Mutating a minibinder against a DUF1569 domain-containing protein

The target is a DUF1569 domain-containing protein from Bacteroidota.

Target sequence: MKHSIFEPNVKPLLFDRVDRLTADTKGKWGKLTATQMIRHLSEANRLAFAEKPLPDRSSFLTRTLFKWMFLSNIKPPGREKGKVQTFPEVDVVQLGLALEELEMEKARYKATVEHMIDAPSLQPTHTLFGKMSRNDWGHLAYAHADYHLTQFGL

Starting binder sequence: QDFDLSEIGLDFIEAGIKYLAKKYGKEKAIDILVKIMRNGAEENIDDYMKSQGIDPKKVKDPEKAKKEAKKDAKYTFKRLKKKLKKHFLEEDQ

Predicted complex (target, then binder):
């Protein structure tokens, strides 16, 4: 279902789902550990308040059809879920990021959500989706978190 | 120039069709999805032109080229709709 992290009831429900994650929770698909997954969500949210935009990797399809699908929280079929690739600037493994303990990484993630809510403005572009309003970022941050929490059974 | 179904992320197209089909049925869902894509191409005509191998910065008459690209987009998405109907309706037991 389509939601935004800027809706008043959404943040508490999303954070409750995050709180249920344990270090031993396994993804239903993909190779991410629980701690890697939460850090990945944090790094993706940080793009919304990054100083410099990422390189433009968009096409008319990613700016339109794929943007509409992702912001509407439309998920690919189960057999294709493990084939979704992330881009390098938010790939925790490729970046070589040193992970903290899971509870610290949860706190980091929650802080990125709070930062997006409190920020007076957000990045005006996304590397795949082109022009981004504040509302677009709110929907994307929800949909991305919902995808990965669902990946982990939450 | 036609789009290859593998290039446009068949998984995501299938998900969009399933989402829309809950209300409209599968055939109309395909029609609606293709219209979303065509409208997007027309609203982002420079990006559409690049996807067709045309650099919008190198054309002599940019307004004429955009008008022709919008006309071309009509045919491109009509053919895509036919391909999607063949793929998703003929394979739907």
């Amino acid at each position: 279902m389509k939601h935004s992290i800027f809706e008043p009831n959404v943040k508490p429900l999303l954070f409750d789902r995050v709180d249920r994650l344990t270090a031993d929770t396994k993804g239903k698909w993909g190779k991410l550990t629980a701690t890697q997954m939460i850090r990945h969500l944090s790094e993706a949210n940080r793009l919304a308040f990054a100083e410099k935009p990422l390189p433009d990797r968009s096409s008319f399809l990613t700016r339109t059809l794929f943007k509409w699908m992702f912001l509407s929280n439309i998920k690919p079929p189960g057999r294709e879920k493990g084939k979704v690739q992330t881009f390098p600037e938010v790939d925790v493994v490729q970046l070589g990021l040193a992970l903290e303990e899971l509870e610290m990484e949860k706190a980091r993630y929650k802080a990125t959500v709070e930062h997006m809510i409190d920020a007076p403005s957000l990045q005006p572009t996304h590397t795949l989706f082109g022009k981004m309003s504040r509302n677009d970022w709110g929907h994307l941050a929800y949909a991305h978190a919902d995808y990965h929490l669902t990946q982990f059974g939450l | 120039q036609d789009f290859d179904l593998s290039e446009i992320g068949l998984d995501f197209i299938e998900a969009g069709i399933k989402y829309l089909a809950k209300k409209y049925g599968k055939e109309k869902a395909i029609d609606i999805l293709v219209k979303i894509m065509r409208n997007g191409a027309e609203e982002n005509i420079d990006d559409y032109m690049k996807s067709q191998g045309i650099d919008p910065k190198k054309v002599k008459d940019p307004e004429k080229a955009k008008k022709e690209a919008k006309k071309d987009a009509k045919y491109t998405f009509k053919r895509l709709k036919k391909k999607l109907k063949k793929h998703f309706l003929e394979e739907d037991q």

Every structure here is a prediction, and every outcome is computed from the modelled interface rather than measured.

Step 1. The binder's Asp11 grazes target Pro77, and its Ile36 rests against target Trp68. What do D11N and I36Q do together?

Result: The variant ranks lower, so the starting design remains the running best. No reliable pose emerges. A polar amide may be a poor partner for the tryptophan ring, though Asp11 loses its charge at the same time.

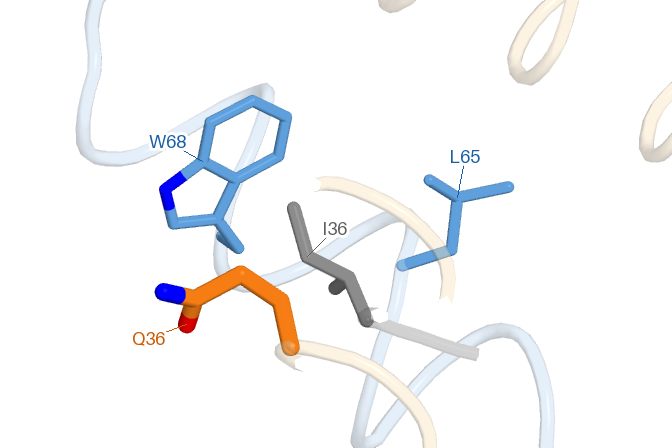
I36Q beside target Leu65 and Trp68, with the old side chain gray, the new one orange and target residues blue. Dashes in these pictures mark polar contacts in a single prediction; only those that persist from model to model count as bonds in the text.

Step 2. Ala41, in the binder's second helix, lies against target Phe60. How does the much larger side chain of A41Y fare?

Result: Predicted affinity rises, and A41Y is carried forward. Tyr41 only brushes target Phe60 and Thr64. Elsewhere, binder Phe12 gains target Leu65 and Pro77, binder Met37 gains target Thr64, and binder Asp47 loses its salt bridge to target Arg63. The benefit may therefore be indirect, through better packing at other positions.

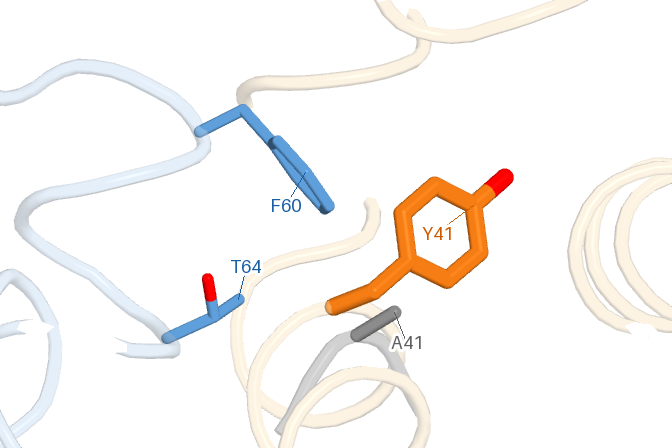
A41Y with target Phe60 and Thr64.

Step 3. Ala15, in the binder's first helix, touches target Pro77, while binder Tyr41 skims target Phe60 and Thr64. What follows from A15R with Y41H?

Result: The pair ranks far higher and becomes the running best. Arg15 lies against target Met69 and Pro77 and hydrogen-bonds to the backbone of target Lys75. His41 keeps the same light contacts, and binder Asp47 stops touching target Arg63. Arginine's reach and its ability to donate to backbone carbonyls offer a likely explanation, but neither mutation is tested alone.

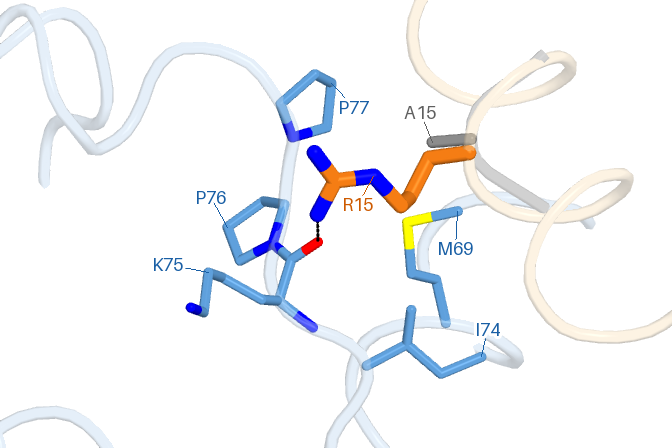
A15R with target Met69 and Ile74 through Pro77.

Step 4. Binder Ile36 contacts target Trp68, and the binder's loop residue Glu43 forms a salt bridge with target Lys67. What is the effect of I36M plus E43L?

Result: Predicted affinity falls sharply, and the binder cannot be placed with confidence. Leucine cannot form a salt bridge, and methionine is more flexible than isoleucine. Either change could be responsible.

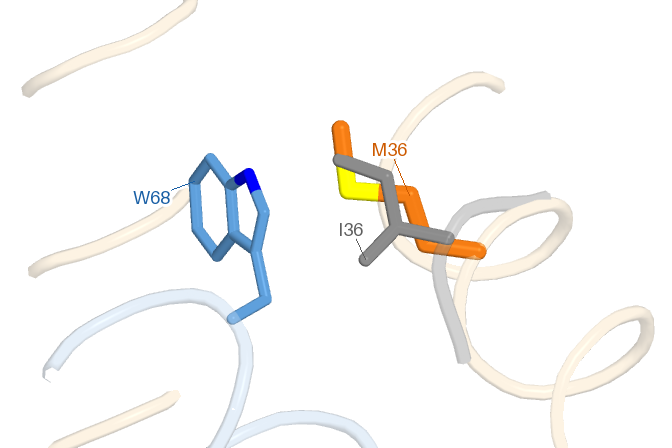
I36M next to target Trp68.

Step 5. The binder's Phe3, in a loop, meets target Phe60, and its Ile13, in the first helix, meets target Leu65. Where do F3R and I13A leave the design?

Result: It ranks far lower. Arg3 finds no stable partner, and Ala13 hardly reaches target Leu65. Both mutations strip away hydrophobic contact with a nonpolar face of the target, which probably accounts for the drop.

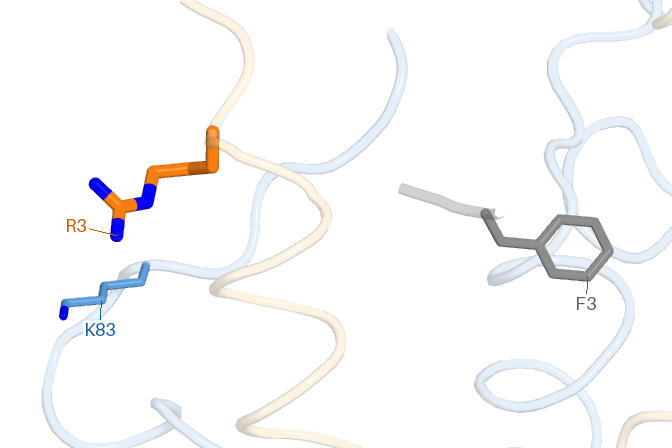
F3R with target Lys83.

Step 6. What happens if binder Ile13, which contacts target Leu65, is enlarged by I13W alone?

Result: The calculation strongly disfavors it and gives no dependable pose. The bulky indole may not fit the space that isoleucine fills.

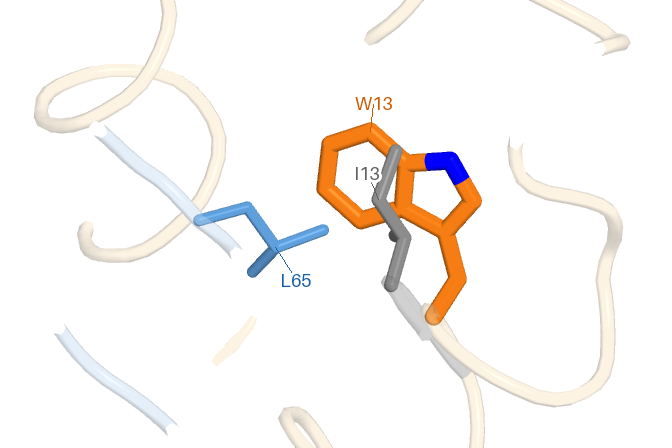
I13W next to target Leu65.

Step 7. In the binder's first helix, Phe12 touches target Leu65, Phe66, Met69, Pro76 and Pro77, and Tyr19 touches target Trp68 and Ile74. How does F12Y with Y19K compare with the running best?

Result: It ranks higher, and both mutations are kept. The pose shifts. Tyr12 sits against target Phe66, Met69 and Ile74 through Pro77, and hydrogen-bonds to the backbone of target Phe70 and Ile74. Lys19 retains only target Ile74. Binder Arg15 trades target Met69 for Pro76, binder Met37 trades target Thr64 for Leu61, and binder Asn44 gains target Phe60, while the salt bridge to target Lys67 disappears. The new hydroxyl plausibly anchors the ring to the target's backbone, although Y19K may contribute too.

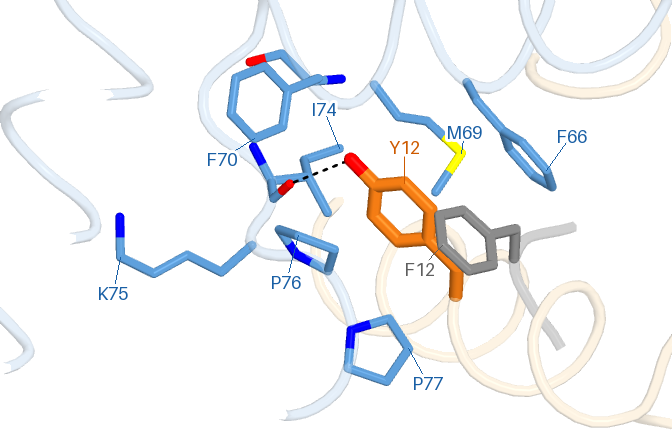
F12Y among target Phe66, Met69, Phe70 and Ile74 through Pro77.

Step 8. Gly9, in the binder's first helix, just reaches target Phe66, and Met37, in its second, covers target Phe60, Leu61 and Leu65. What comes of G9R and M37I?

Result: The pair is predicted to be very harmful. Arg9 contacts target Phe66 and hydrogen-bonds to the backbone of target Pro77, and Ile37 keeps methionine's partners. However, binder Arg15 loses its packing against target Pro76, and binder Asn44 loses both target Phe60 and its hydrogen bond to target Arg63. These losses may outweigh the local gains.

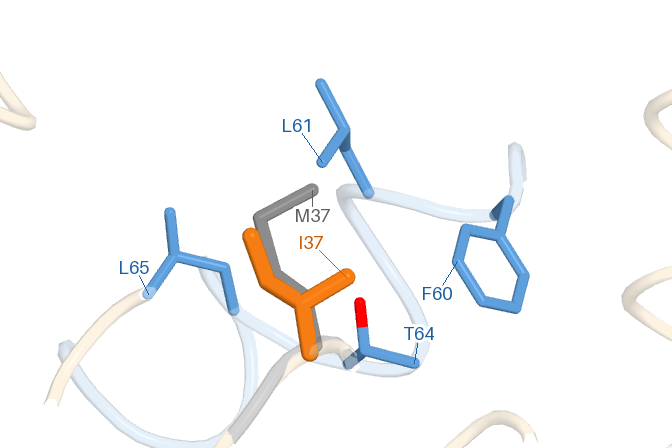
M37I with target Phe60, Leu61, Thr64 and Leu65.

Step 9. Binder Ile8 leans on target Lys83, and binder Tyr12 nestles between target Phe66, Met69 and the Ile74 to Pro77 loop. What if I8D and Y12E make both acidic?

Result: Predicted affinity drops steeply, with no trustworthy pose. Despite the nearby target lysines, carboxylates seem unable to replace the nonpolar packing that is lost.

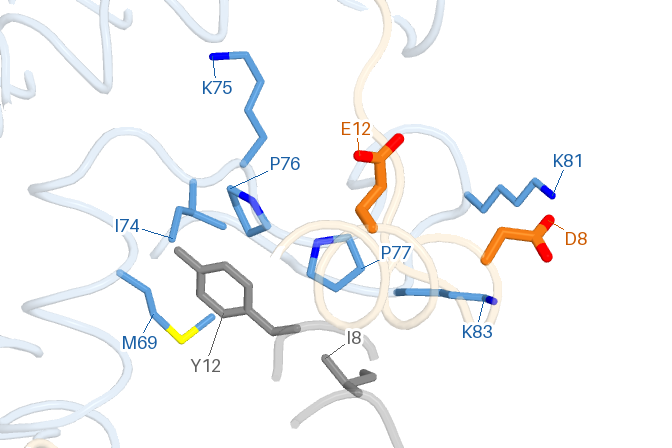
Y12E and I8D with target Met69, Ile74 through Pro77, Lys81 and Lys83.

Step 10. Binder Ile36 sits on target Trp68, and Phe77, in the binder's fourth helix, sits on target Phe60. How do I36W and F77M fare?

Result: They rank far below the running best. Trp36 contacts target Phe60, Thr64 and Leu65 instead of Trp68, and Met77 makes no lasting contact. Binder His41 gains target Leu61, and binder Asp47 bonds to the backbone of target Phe60, but binder Phe3 and Arg15 let go of target Phe60 and Pro76, respectively. Added bulk at one site and a missing ring at the other may together unsettle the fit.

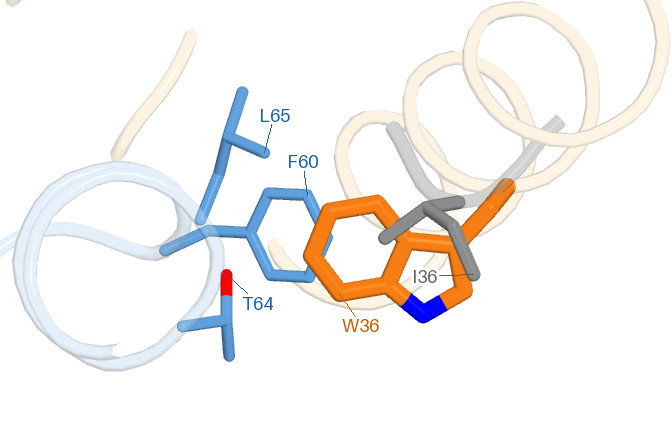
I36W with target Phe60, Thr64 and Leu65.

Step 11. Binder Tyr12 lies along the target's Ile74 to Pro77 loop and bonds to the backbone of target Phe70 and Ile74. What does Y12I do by itself?

Result: It is strongly disfavored, and the model settles on no clear pose. Isoleucine is hydrophobic but shorter, with neither ring nor hydroxyl, which suggests that hydrophobicity alone is insufficient here.

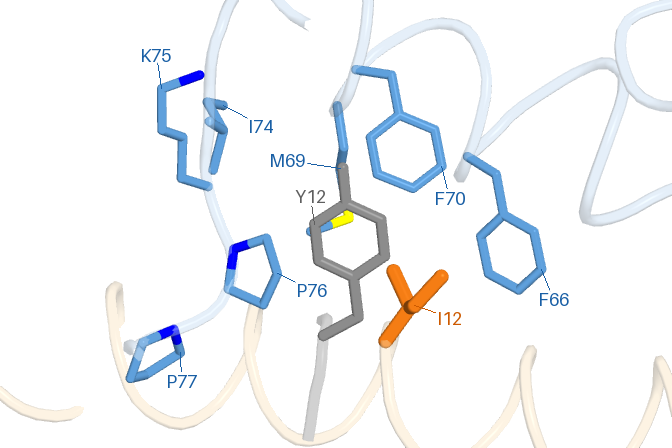
Y12I among target Phe66, Met69, Phe70 and Ile74 through Pro77.

Step 12. The binder's loop residue Asn44 touches target Phe60 and hydrogen-bonds to target Arg63, while binder Tyr12 holds the target's loop. What is predicted for Y12H with N44Q?

Result: Computed affinity is much lower, and the pose is uncertain. Histidine may be too short to make tyrosine's hydrogen bonds, and glutamine may be too long for asparagine's. The two effects cannot be separated.

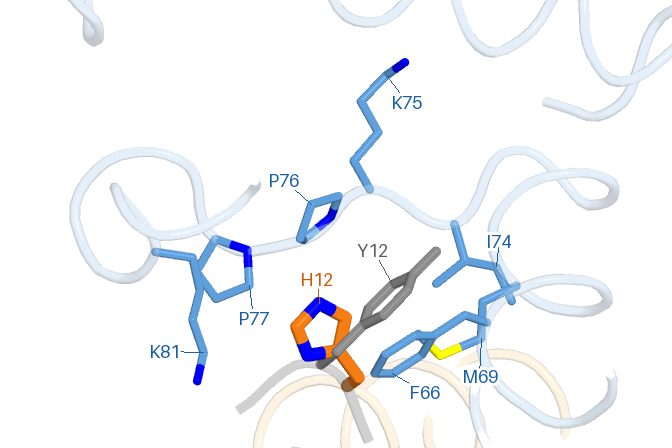
Y12H with target Phe66, Met69, Ile74 through Pro77 and Lys81.

Step 13. Binder Glu43 now forms a salt bridge with target Lys131, and binder Phe77 contacts target Phe60. What happens when E43D and F77V shorten both?

Result: The design ranks far lower. Asp43 scarcely reaches target Lys131, though Val77 still touches target Phe60. Binder Ile13 gains target Phe66, but binder Arg15, Met37 and Asn44 lose packing against target Pro76, Leu61 and Phe60, respectively. Reach seems to matter even when charge and hydrophobic character are preserved.

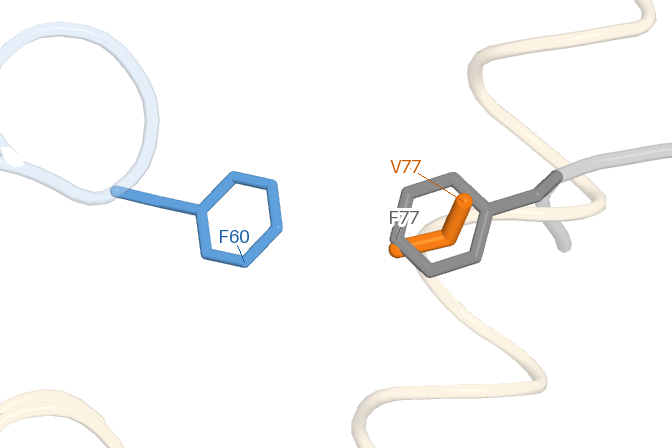
F77V next to target Phe60.

Step 14. Leu33, in the binder's second helix, rests on target Leu65 and Trp68. How does the similarly sized side chain of L33M compare?

Result: This single mutation is predicted to do considerable harm. Met33 keeps target Leu65 but exchanges Trp68 for Met69. Binder Met37 and Asn44 both lose target Phe60, and Asn44 also loses its hydrogen bond to target Arg63. Leucine's branched shape may help seat this whole part of the binder.

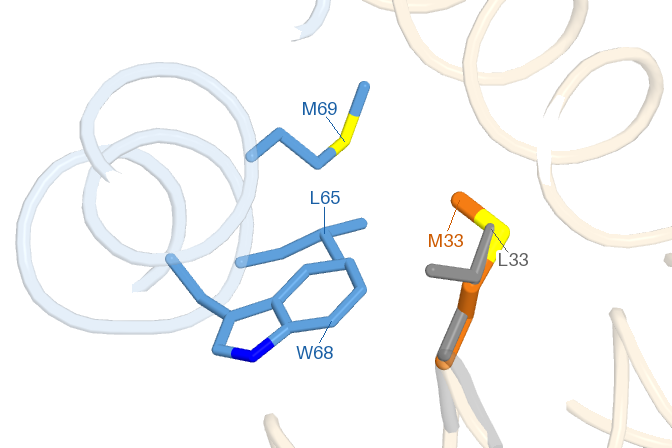
L33M with target Leu65, Trp68 and Met69.

Step 15. Leu20, in the binder's first helix, contacts target Trp68, and Ser51, in its third, grazes target Phe60. What do L20A and S51T bring?

Result: Predicted affinity falls a long way, and no reliable pose is found. Removing leucine's bulk beside the tryptophan looks the likelier cause, but threonine's extra methyl cannot be excluded.

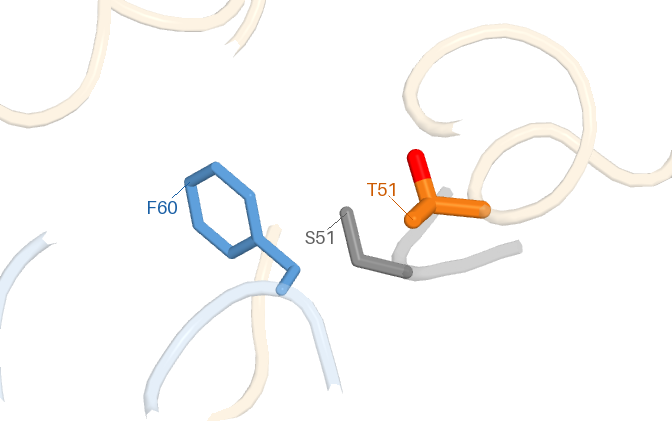
S51T next to target Phe60.

Step 16. The binder's loop residue Leu5 brushes target Leu61. Binder Arg15 lies against target Pro76 and Pro77 and bonds to the backbone of target Lys75 and Pro76. How do L5I and R15S rank?

Result: They rank far lower. Ile5 has no consistent contact, and Ser15 only skims target Ile74 and Lys75. Serine is probably too short to reproduce arginine's hold on the loop, though L5I may share the blame.

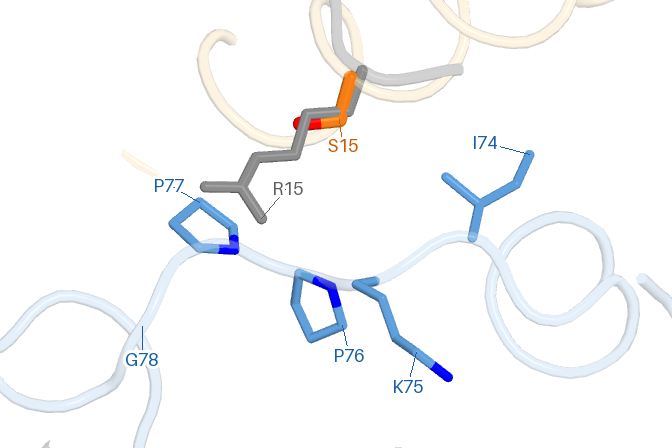
R15S with target Ile74 through Gly78.

Step 17. Binder Tyr12 contacts target Phe66, Met69 and the neighboring loop. What does Y12E do when binder Ile8 is left in place?

Result: The calculation heavily disfavors it and again yields no convincing pose. Y12E thus suffices for a large predicted loss without I8D, plausibly because it puts a negative charge among nonpolar side chains and backbone carbonyls.

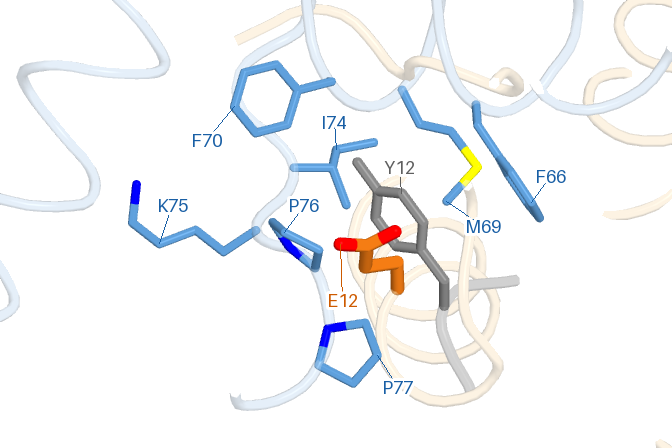
Y12E among target Phe66, Met69, Phe70 and Ile74 through Pro77.

Step 18. Binder Tyr12 and Arg15 both touch target Pro76 and Pro77 and hydrogen-bond to the nearby backbone. What if Y12F and R15A restore the starting residues?

Result: The variant ranks far lower and cannot be confidently positioned. Neither side chain can make those hydrogen bonds, which probably explains much of the loss. The starting design does have a pose with these residues, so the context at binder positions 19 and 41 may matter too.

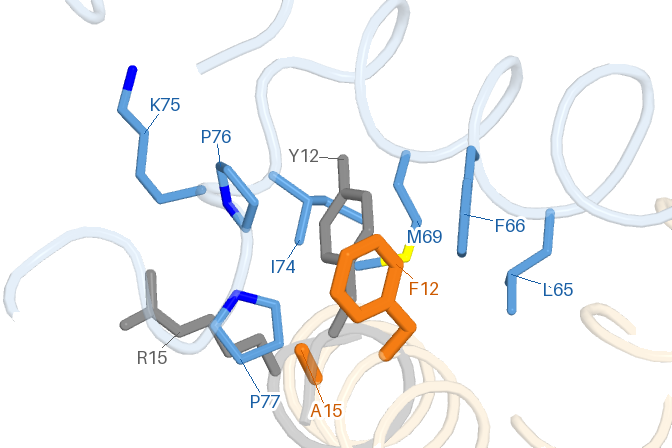
Y12F and R15A with target Leu65, Phe66, Met69 and Ile74 through Pro77.

The overall best is the design from step 7, carrying F12Y, A15R, Y19K and A41H. It ranks far higher than the start, and its interface is predicted with confidence.

Final binder sequence: QDFDLSEIGLDYIERGIKKLAKKYGKEKAIDILVKIMRNGHEENIDDYMKSQGIDPKKVKDPEKAKKEAKKDAKYTFKRLKKKLKKHFLEEDQ

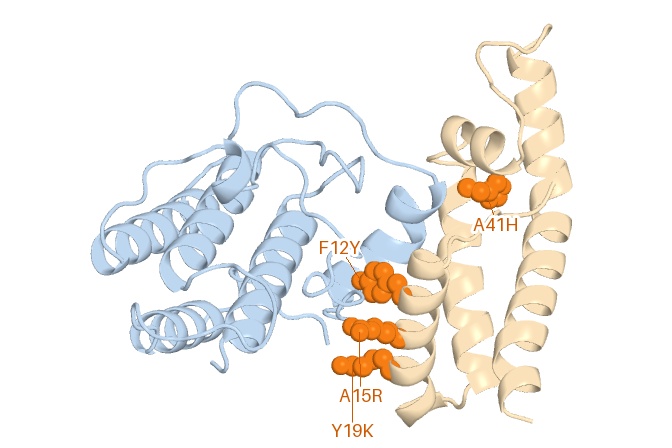
The whole final complex, with the target pale blue, the binder pale orange and the side chains that differ from the start as orange spheres.

The predictions favor a binder that both packs against the target's Ile74 to Pro77 loop and donates hydrogen bonds to its backbone. Tyrosine at binder position 12 and arginine at 15 do this, although each arrives alongside another mutation. They also favor closely fitted aliphatic side chains over target Leu65 and Trp68, supplied by binder Ile13, Leu20, Leu33 and Ile36. Target Phe60 is surrounded by binder Phe3, Met37, His41, Tyr48 and Phe77. Among the polar contacts, binder Asn44 and Asp47 engage target Arg63, and binder Glu43 pairs with target Lys131.

On the binder, the predictions argue most directly against glutamate or isoleucine at position 12, tryptophan at 13 and methionine at 33. Paired mutations also suggest avoiding a short side chain at 15, and avoiding smaller or polar replacements for the residues that cover target Phe60, Leu65 and Trp68.